Target, the bacterial molybdopterin synthase sulfur carrier subunit: MNISVKFWSYFADLTDCKQAQFEIENGATLTKLHEAVCEQFPKLADSKNSTLKAVGLEYENDEFILSDGDEVSFFPPVQGG

Starting minibinder: SYEEAYRELVSANPQIAPIFQEYQAEEQRLLAAPGSPEVQAELAEVRADLRFLRKLLQRMQARIDAMEAQ

Modelled complex:
Amino acid sequence: MNISVKFWSYFADLTDCKQAQFEIENGATLTKLHEAVCEQFPKLADSKNSTLKAVGLEYENDEFILSDGDEVSFFPPVQGG
Amino acid sequence: SYEEAYRELVSANPQIAPIFQEYQAEEQRLLAAPGSPEVQAELAEVRADLRFLRKLLQRMQARIDAMEAQ
Repeated sequence: MNISVKFWSYFADLTDCKQAQFEIENGATLTKLHEAVCEQFPKLADSKNSTLKAVGLEYENDEFILSDGDEVSFFPPVQGG
Repeated sequence: SYEEAYRELVSANPQIAPIFQEYQAEEQRLLAAPGSPEVQAELAEVRADLRFLRKLLQRMQARIDAMEAQ
């Protein structure tokens, strides 16, 4: 199953890319995707508990079951202002 | 649960709004820059990102409103 991940704000700087493709097992959740992302991009691991994820145009929790071709946005913690 | 989903949405909205403002500031910087093909390409990309973020925030707010109406 192929998932497209977009890195928003300073996450794109930490990964040195705006988007990456991830191959994970069918029926995997956002939890599994997040683990794969942190394995490939270790600099994202420290903010894992505060990283917000959206699938398409919907905020989803970590138990969300992904489908092939889903686009997932990763948003870092930021302070308003 | 319904309450758990609601709290997650409300919490997530404060995280996305500042990022939207960051991208708005980048749009303004590009509009003020001397015109070039590179600036125009960056502007188009930022505007596409702003359209996505606006839709995401609107859908998050609509979900919150629907939960509060129940």

Every structure and binding outcome here is predicted, and none is measured.

## Design 1

Assessed with p.Glu45Asp + p.Lys55Gln + p.Arg59Glu, the binder is predicted to underperform the starting sequence. The shorter Asp45 loses the salt bridge to target Lys18, while Gln55 still rests on target Leu57. Arg59 pairs with target Glu58, whereas Glu59 puts a like charge beside it. Poorer charge pairing is the likely cause.

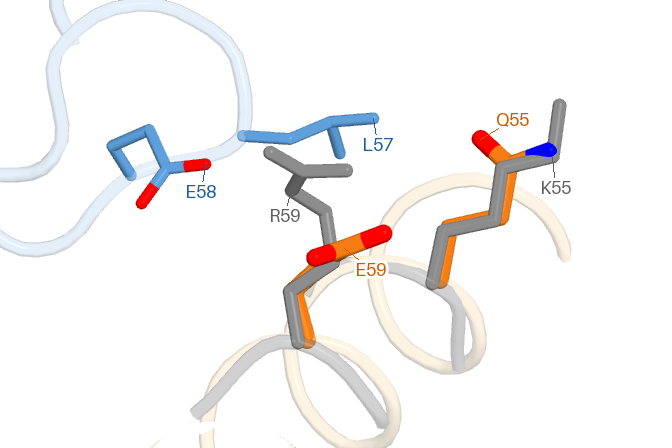
Mutations p.Arg59Glu + p.Lys55Gln near target Leu57 and Glu58, with old side chains gray, new ones orange and target residues blue. Here and below, any dashes link polar atoms that lie close in one sampled model; the text goes by what most predictions agree on, which may be fewer bonds.

## Design 2

Modelled binding after p.Tyr23Gln + p.Phe52Leu + p.Leu56Phe moves downward relative to the parent sequence, still the starting one. Gln23 gives up tyrosine's hold on target Trp8 and Ser9, including a backbone hydrogen bond. Binder Leu52 keeps target Trp8 but misses Gly56 and Leu57. Phe56 reaches target Tyr59, though binder Glu8, Leu9 and Ala12 lose touch with it.

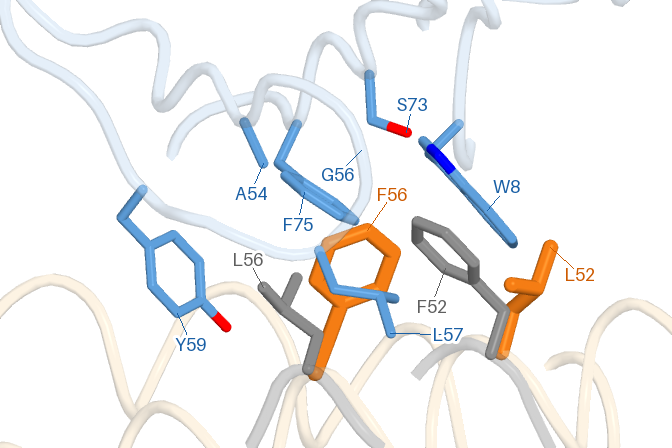
Mutations p.Leu56Phe + p.Phe52Leu among target Trp8, Leu57, Tyr59 and Phe75.

## Design 3

Introducing p.Glu8Asp + p.Glu26Arg + p.Leu56Phe raises predicted affinity. Phe56 keeps leucine's contacts and adds target Leu52, Glu58 and Tyr59. Asp8 gains a hydrogen bond to target Tyr59, and Arg26 only grazes target Ser9. Fuller contact around Tyr59 may explain the gain, but no mutation is isolated. This design becomes the parent sequence.

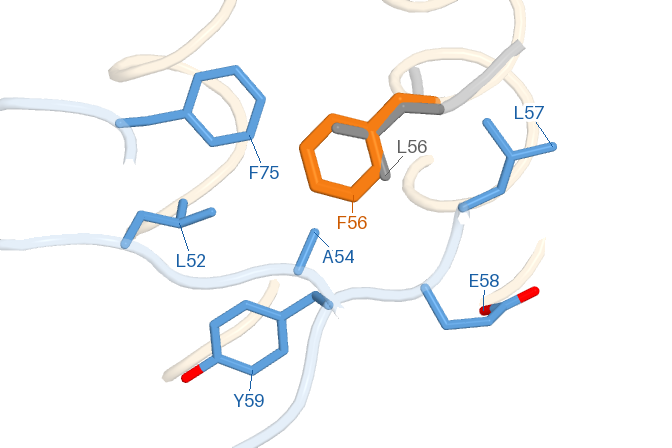
Mutation p.Leu56Phe among target Leu52, Ala54, Leu57, Glu58, Tyr59 and Phe75.

## Design 4

With p.Glu22His + p.Arg59Asn + p.Arg63Leu, the binder is predicted to underperform the parent sequence by far. His22 touches target Ser9 without glutamate's hydrogen bond. The arginines' salt bridges to target Glu58 disappear: Asn59 bonds to the backbone of target Leu57 instead, and Leu63 has no lasting partner. Leaving Glu58 unpaired is probably costly.

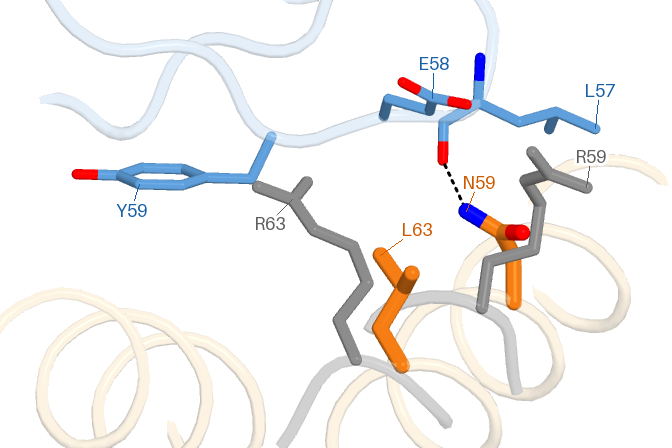
Mutations p.Arg59Asn + p.Arg63Leu beside target Leu57, Glu58 and Tyr59.

## Design 5

After p.Arg26Ile + p.Glu45Asp + p.Phe56Trp, computed binding moves sharply downward. Ile26 drops a marginal contact with target Ser9, and Asp45 again loses target Lys18. Trp56 bonds to the backbone of target Leu57 but loses Glu58 and Phe75, suggesting that its larger ring fits poorly.

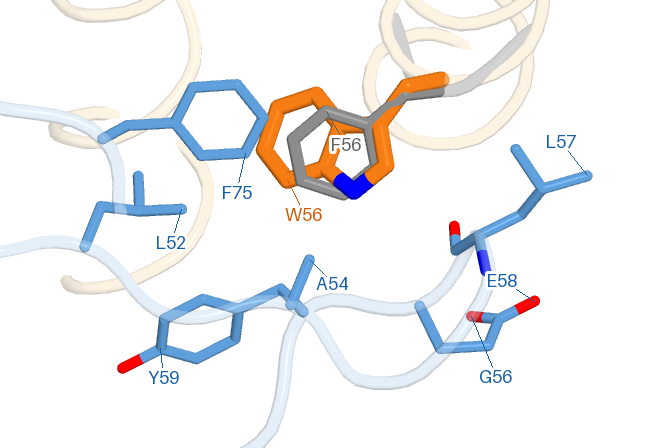
Mutation p.Phe56Trp with target Leu52, Leu57, Tyr59 and Phe75.

## Design 6

Introducing p.Glu42Asp + p.Phe56Leu + p.Ala62Gly lowers expected affinity. Leu56 no longer reaches target Leu52, Glu58 or Tyr59, and binder Asp8 loses its hydrogen bond to that tyrosine. Binder positions 42 and 62 stay off the interface. Reduced packing may contribute, as may glycine's tendency to loosen a helix.

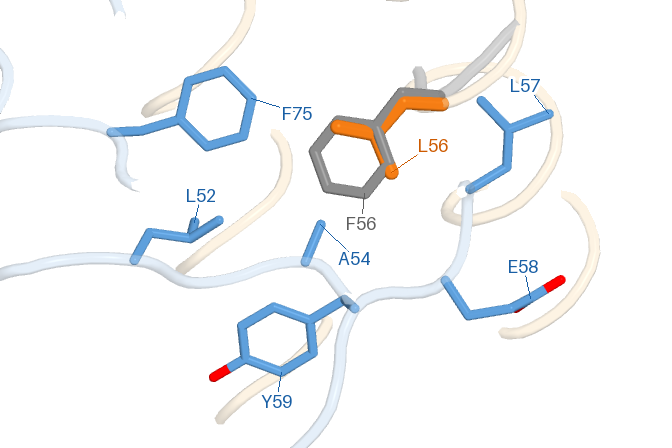
Mutation p.Phe56Leu with target Leu52, Ala54, Leu57, Tyr59 and Phe75.

## Design 7

Assessed with p.Leu9Phe + p.Arg26Trp + p.Asp49Leu, the binder falls far below the parent sequence in the prediction. It cannot be placed reliably, so its new contacts are unknown. In the parent sequence, Leu9 meets target Tyr59, and Asp49 lies against target Trp8 and pairs with Lys6. Leucine cannot form that salt bridge, which is one possible cause.

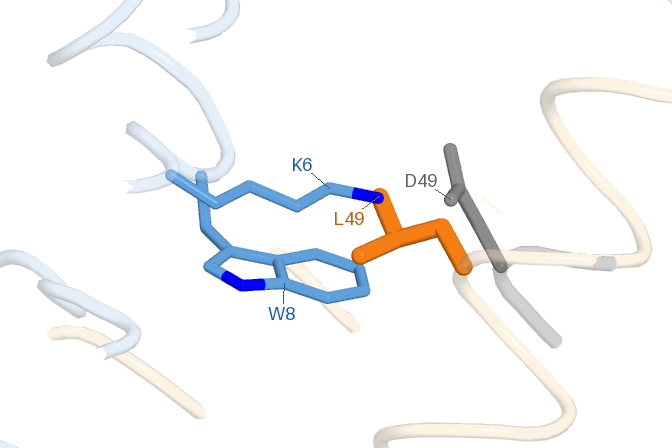
Mutation p.Asp49Leu laid onto the parent sequence's pose, beside target Lys6 and Trp8.

## Design 8

Modelled binding after p.Ile19Val + p.Tyr23Gln + p.Arg26Asn drops steeply. The smaller Val19 keeps target Phe75 but trades Ser9 and Pro76 for Trp8. Gln23 again lets go of target Trp8 and Ser9, and Asn26 makes no stable contact. The first helix appears to lose much of its grip around Ser9.

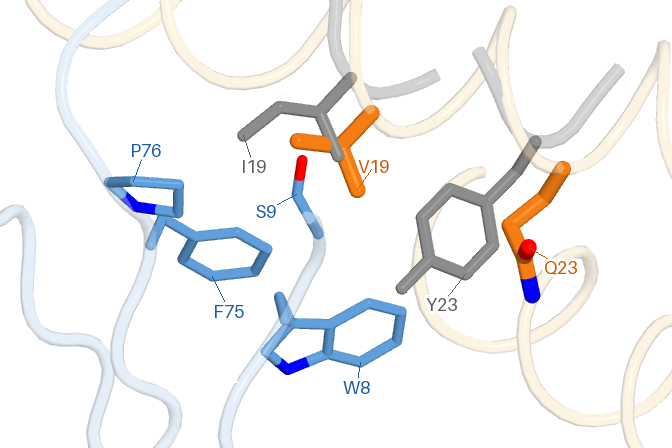
Mutations p.Ile19Val + p.Tyr23Gln near target Trp8, Ser9, Phe75 and Pro76.

## Design 9

Introducing p.Glu22Asn + p.Arg26His + p.Leu53Tyr greatly lowers predicted affinity. No trustworthy bound arrangement emerges, so only the old contacts offer clues. Binder Glu22 hydrogen-bonds to target Ser9, and binder Leu53 sits against target Trp8 and Phe75, where tyrosine may be too bulky.

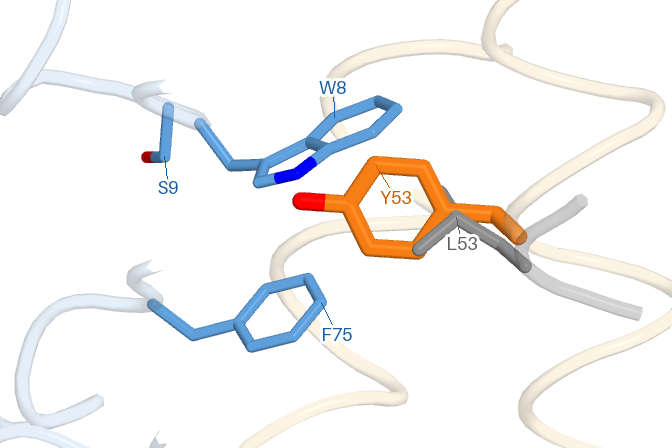
Mutation p.Leu53Tyr with target Trp8, Ser9 and Phe75.

## Design 10

With p.Ala12Val + p.Phe52Ile + p.Leu53Val, the binder is predicted to trail the parent sequence by a wide margin. Val12 keeps alanine's partners, target Leu52 and Tyr59. Ile52 loses target Gly56 and Leu57, and Val53 loses target Phe75, leaving both with only Trp8. These smaller, beta-branched residues probably cover the hydrophobic strand surface less well.

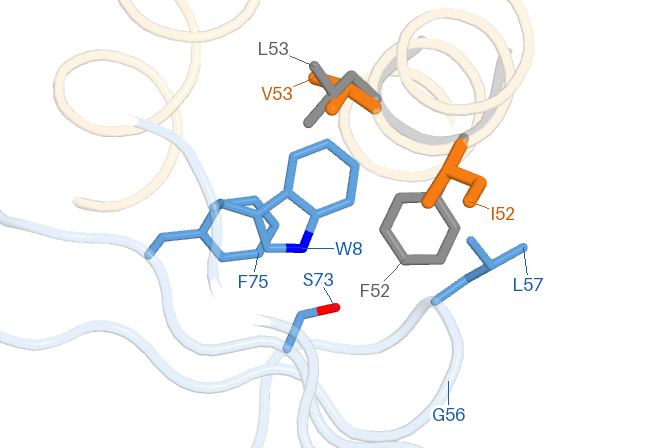
Mutations p.Phe52Ile + p.Leu53Val facing target Trp8, Gly56, Leu57 and Phe75.

## Design 11

After p.Pro18Leu + p.Phe56Leu + p.Asp65Thr, computed binding moves upward. Leu18 settles against target Val78, which proline only brushes, and binder Ile19 joins it. Leu56 gives up target Leu52 and Tyr59, while binder Met60 takes over from Asp8 in touching that tyrosine. Thr65 is off the interface.

Since p.Phe56Leu also appears in the lower-ranked design 6, better packing and a more regular helix at position 18 are a plausible, unproven explanation. This design becomes the parent sequence.

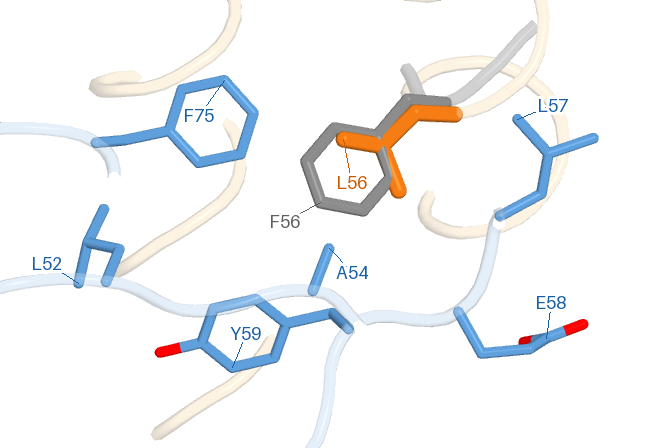
Mutation p.Phe56Leu among target Leu52, Ala54, Leu57, Glu58, Tyr59 and Phe75.

## Design 12

Introducing p.Gln21Glu + p.Ala25Gly + p.Ala62Gly keeps predicted affinity about level. None of these binder positions engages the target before or after, and the helices seem to tolerate the glycines. The mutations are not carried forward.

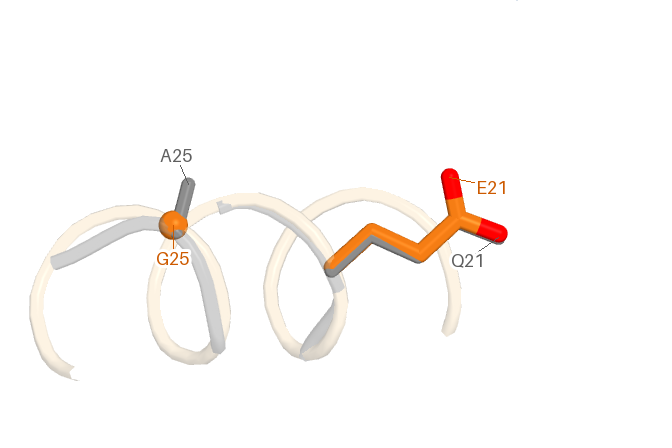
Mutations p.Gln21Glu + p.Ala25Gly, with no target residue near enough to draw.

## Design 13

Assessed with p.Tyr23Glu + p.Lys55Arg + p.Arg63His, the binder is predicted to underperform the parent sequence. Glu23 loses target Trp8 and Ser9, while Arg55 stays on target Leu57. His63 makes a hydrogen bond to target Glu58 in place of a salt bridge and misses the Tyr59 backbone. Binder Arg26 also ends up near target Lys18, possibly adding repulsion.

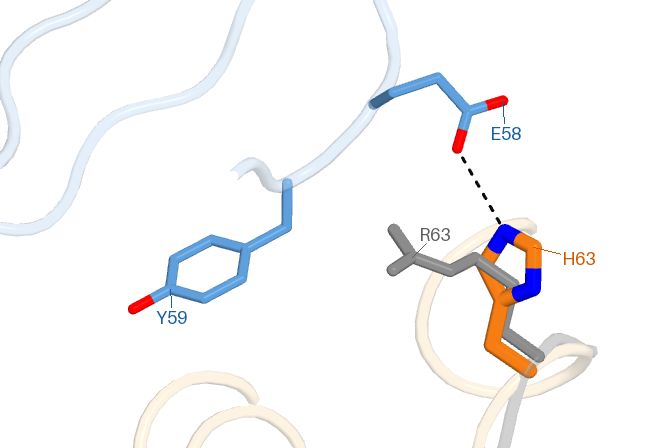
Mutation p.Arg63His beside target Glu58 and Tyr59.

## Design 14

Modelled binding after p.Leu9Ile + p.Phe20Tyr + p.Arg54Lys moves neither clearly up nor down. Ile9 meets target Tyr59 as leucine does, and binder positions 20 and 54 remain outside the interface. Binder Asp8 regains its hydrogen bond to Tyr59 without evident benefit. The parent sequence stays.

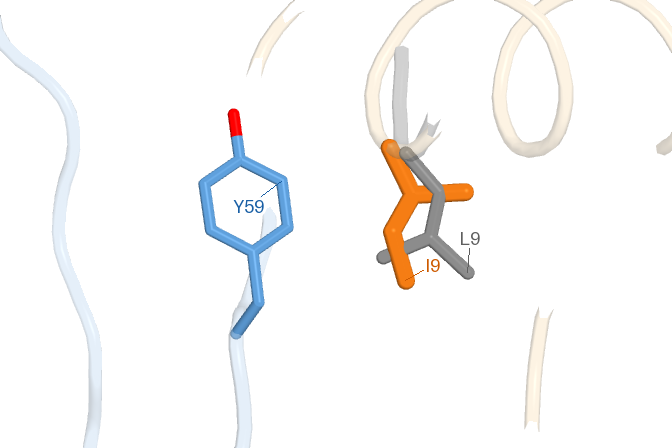
Mutation p.Leu9Ile beside target Tyr59.

## Design 15

Introducing p.Tyr23Asp + p.Glu45Trp + p.Arg63Phe sharply lowers expected affinity. Asp23 loses target Ser9 and only skims Trp8. Trp45 and Phe63 forfeit the salt bridges to target Lys18 and Glu58, respectively. Aromatic bulk seems a poor substitute for complementary charge, though losing binder Tyr23 could matter as much.

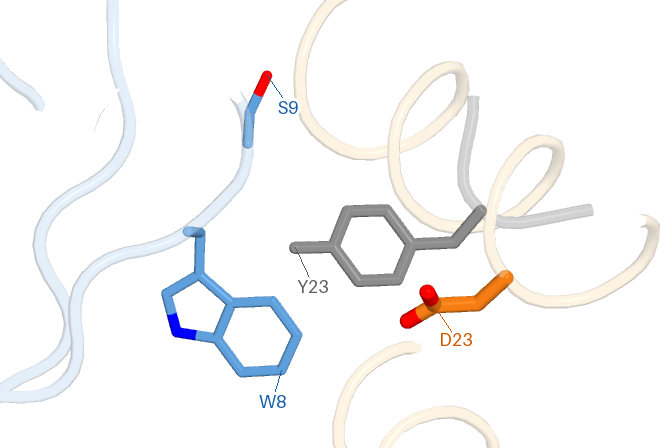
Mutation p.Tyr23Asp near target Trp8 and Ser9.

## Design 16

With p.Glu22Asn + p.Asp49Gly + p.Leu53Ala, the binder is predicted to fall well short of the parent sequence. Asn22 loses target Ser9, Gly49 loses the salt bridge to target Lys6, and Ala53 reaches neither target Trp8 nor Phe75. Binder Phe52 picks up target Ser73 and Phe75, apparently too little to compensate.

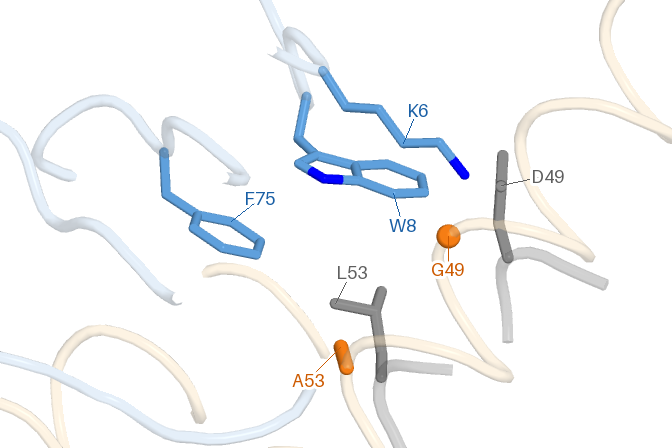
Mutations p.Asp49Gly + p.Leu53Ala facing target Lys6, Trp8 and Phe75.

## Design 17

After p.Asp8Glu + p.Glu22Ser + p.Leu56Phe, computed binding moves downward. Glu8 hydrogen-bonds to target Tyr59 and Phe56 again reaches target Leu52 and Tyr59, but binder Ala12 and Met60 leave that tyrosine. The short Ser22 loses target Ser9. These losses seem to outweigh the ring's added contacts.

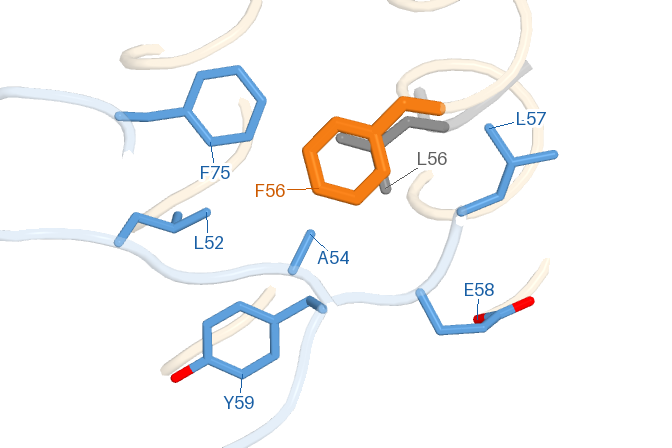
Mutation p.Leu56Phe with target Leu52, Ala54, Leu57, Tyr59 and Phe75.

## Design 18

Introducing p.Gln28Lys + p.Ala48Lys + p.Gln61Arg leaves predicted affinity roughly unchanged. These binder positions have no persistent target contact in either form. Binder Glu45 loses its salt bridge to target Lys18, suggesting that this pair is dispensable here. The parent sequence is retained.

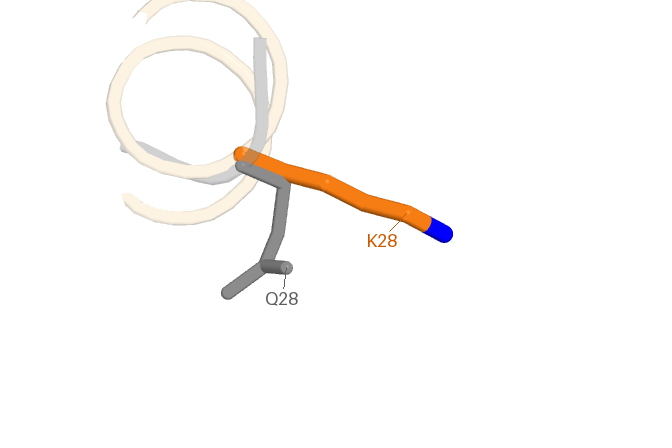
Mutation p.Gln28Lys, with no target residue within drawing range.

## What the predictions favor

The best sequence overall, from design 11: SYEEAYRDLVSANPQIALIFQEYQAREQRLLAAPGSPEVQAELAEVRADLRFLRKLLQRMQARITAMEAQ

It carries p.Glu8Asp + p.Pro18Leu + p.Glu26Arg + p.Asp65Thr and is predicted to bind far better than the start, with a confidently modelled interface.

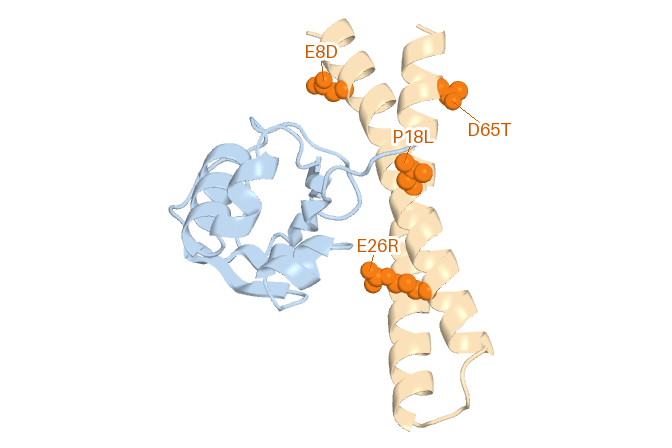
The final complex, with the target pale blue, the binder pale orange and side chains that differ from the start as orange spheres.

The predictions favor a closely fitted hydrophobic center. On the binder's second helix, Phe52 and Leu53 cover target Trp8, Leu57 and Phe75 between them. Leucine and phenylalanine at binder position 56 each appear in an improved design, with neither shown to be superior. On the first helix, they favor Leu18 and Ile19 against target Val78, aromatic Tyr23 over target Trp8 and Ser9, and Glu22 hydrogen-bonded to that serine. Leucine or isoleucine at binder position 9 suits target Tyr59.

Around this center, they favor complementary charges: binder Asp49 for target Lys6, binder Arg59 and Arg63 for target Glu58 and, less certainly, binder Glu45 for target Lys18. They disfavor removing these charges, shrinking binder positions 52 and 53, replacing Tyr23 with a smaller polar residue, losing Glu22's hydrogen bond, and placing tyrosine at 53 or tryptophan at 56. Because the mutations come in groups, each single-position preference remains an inference.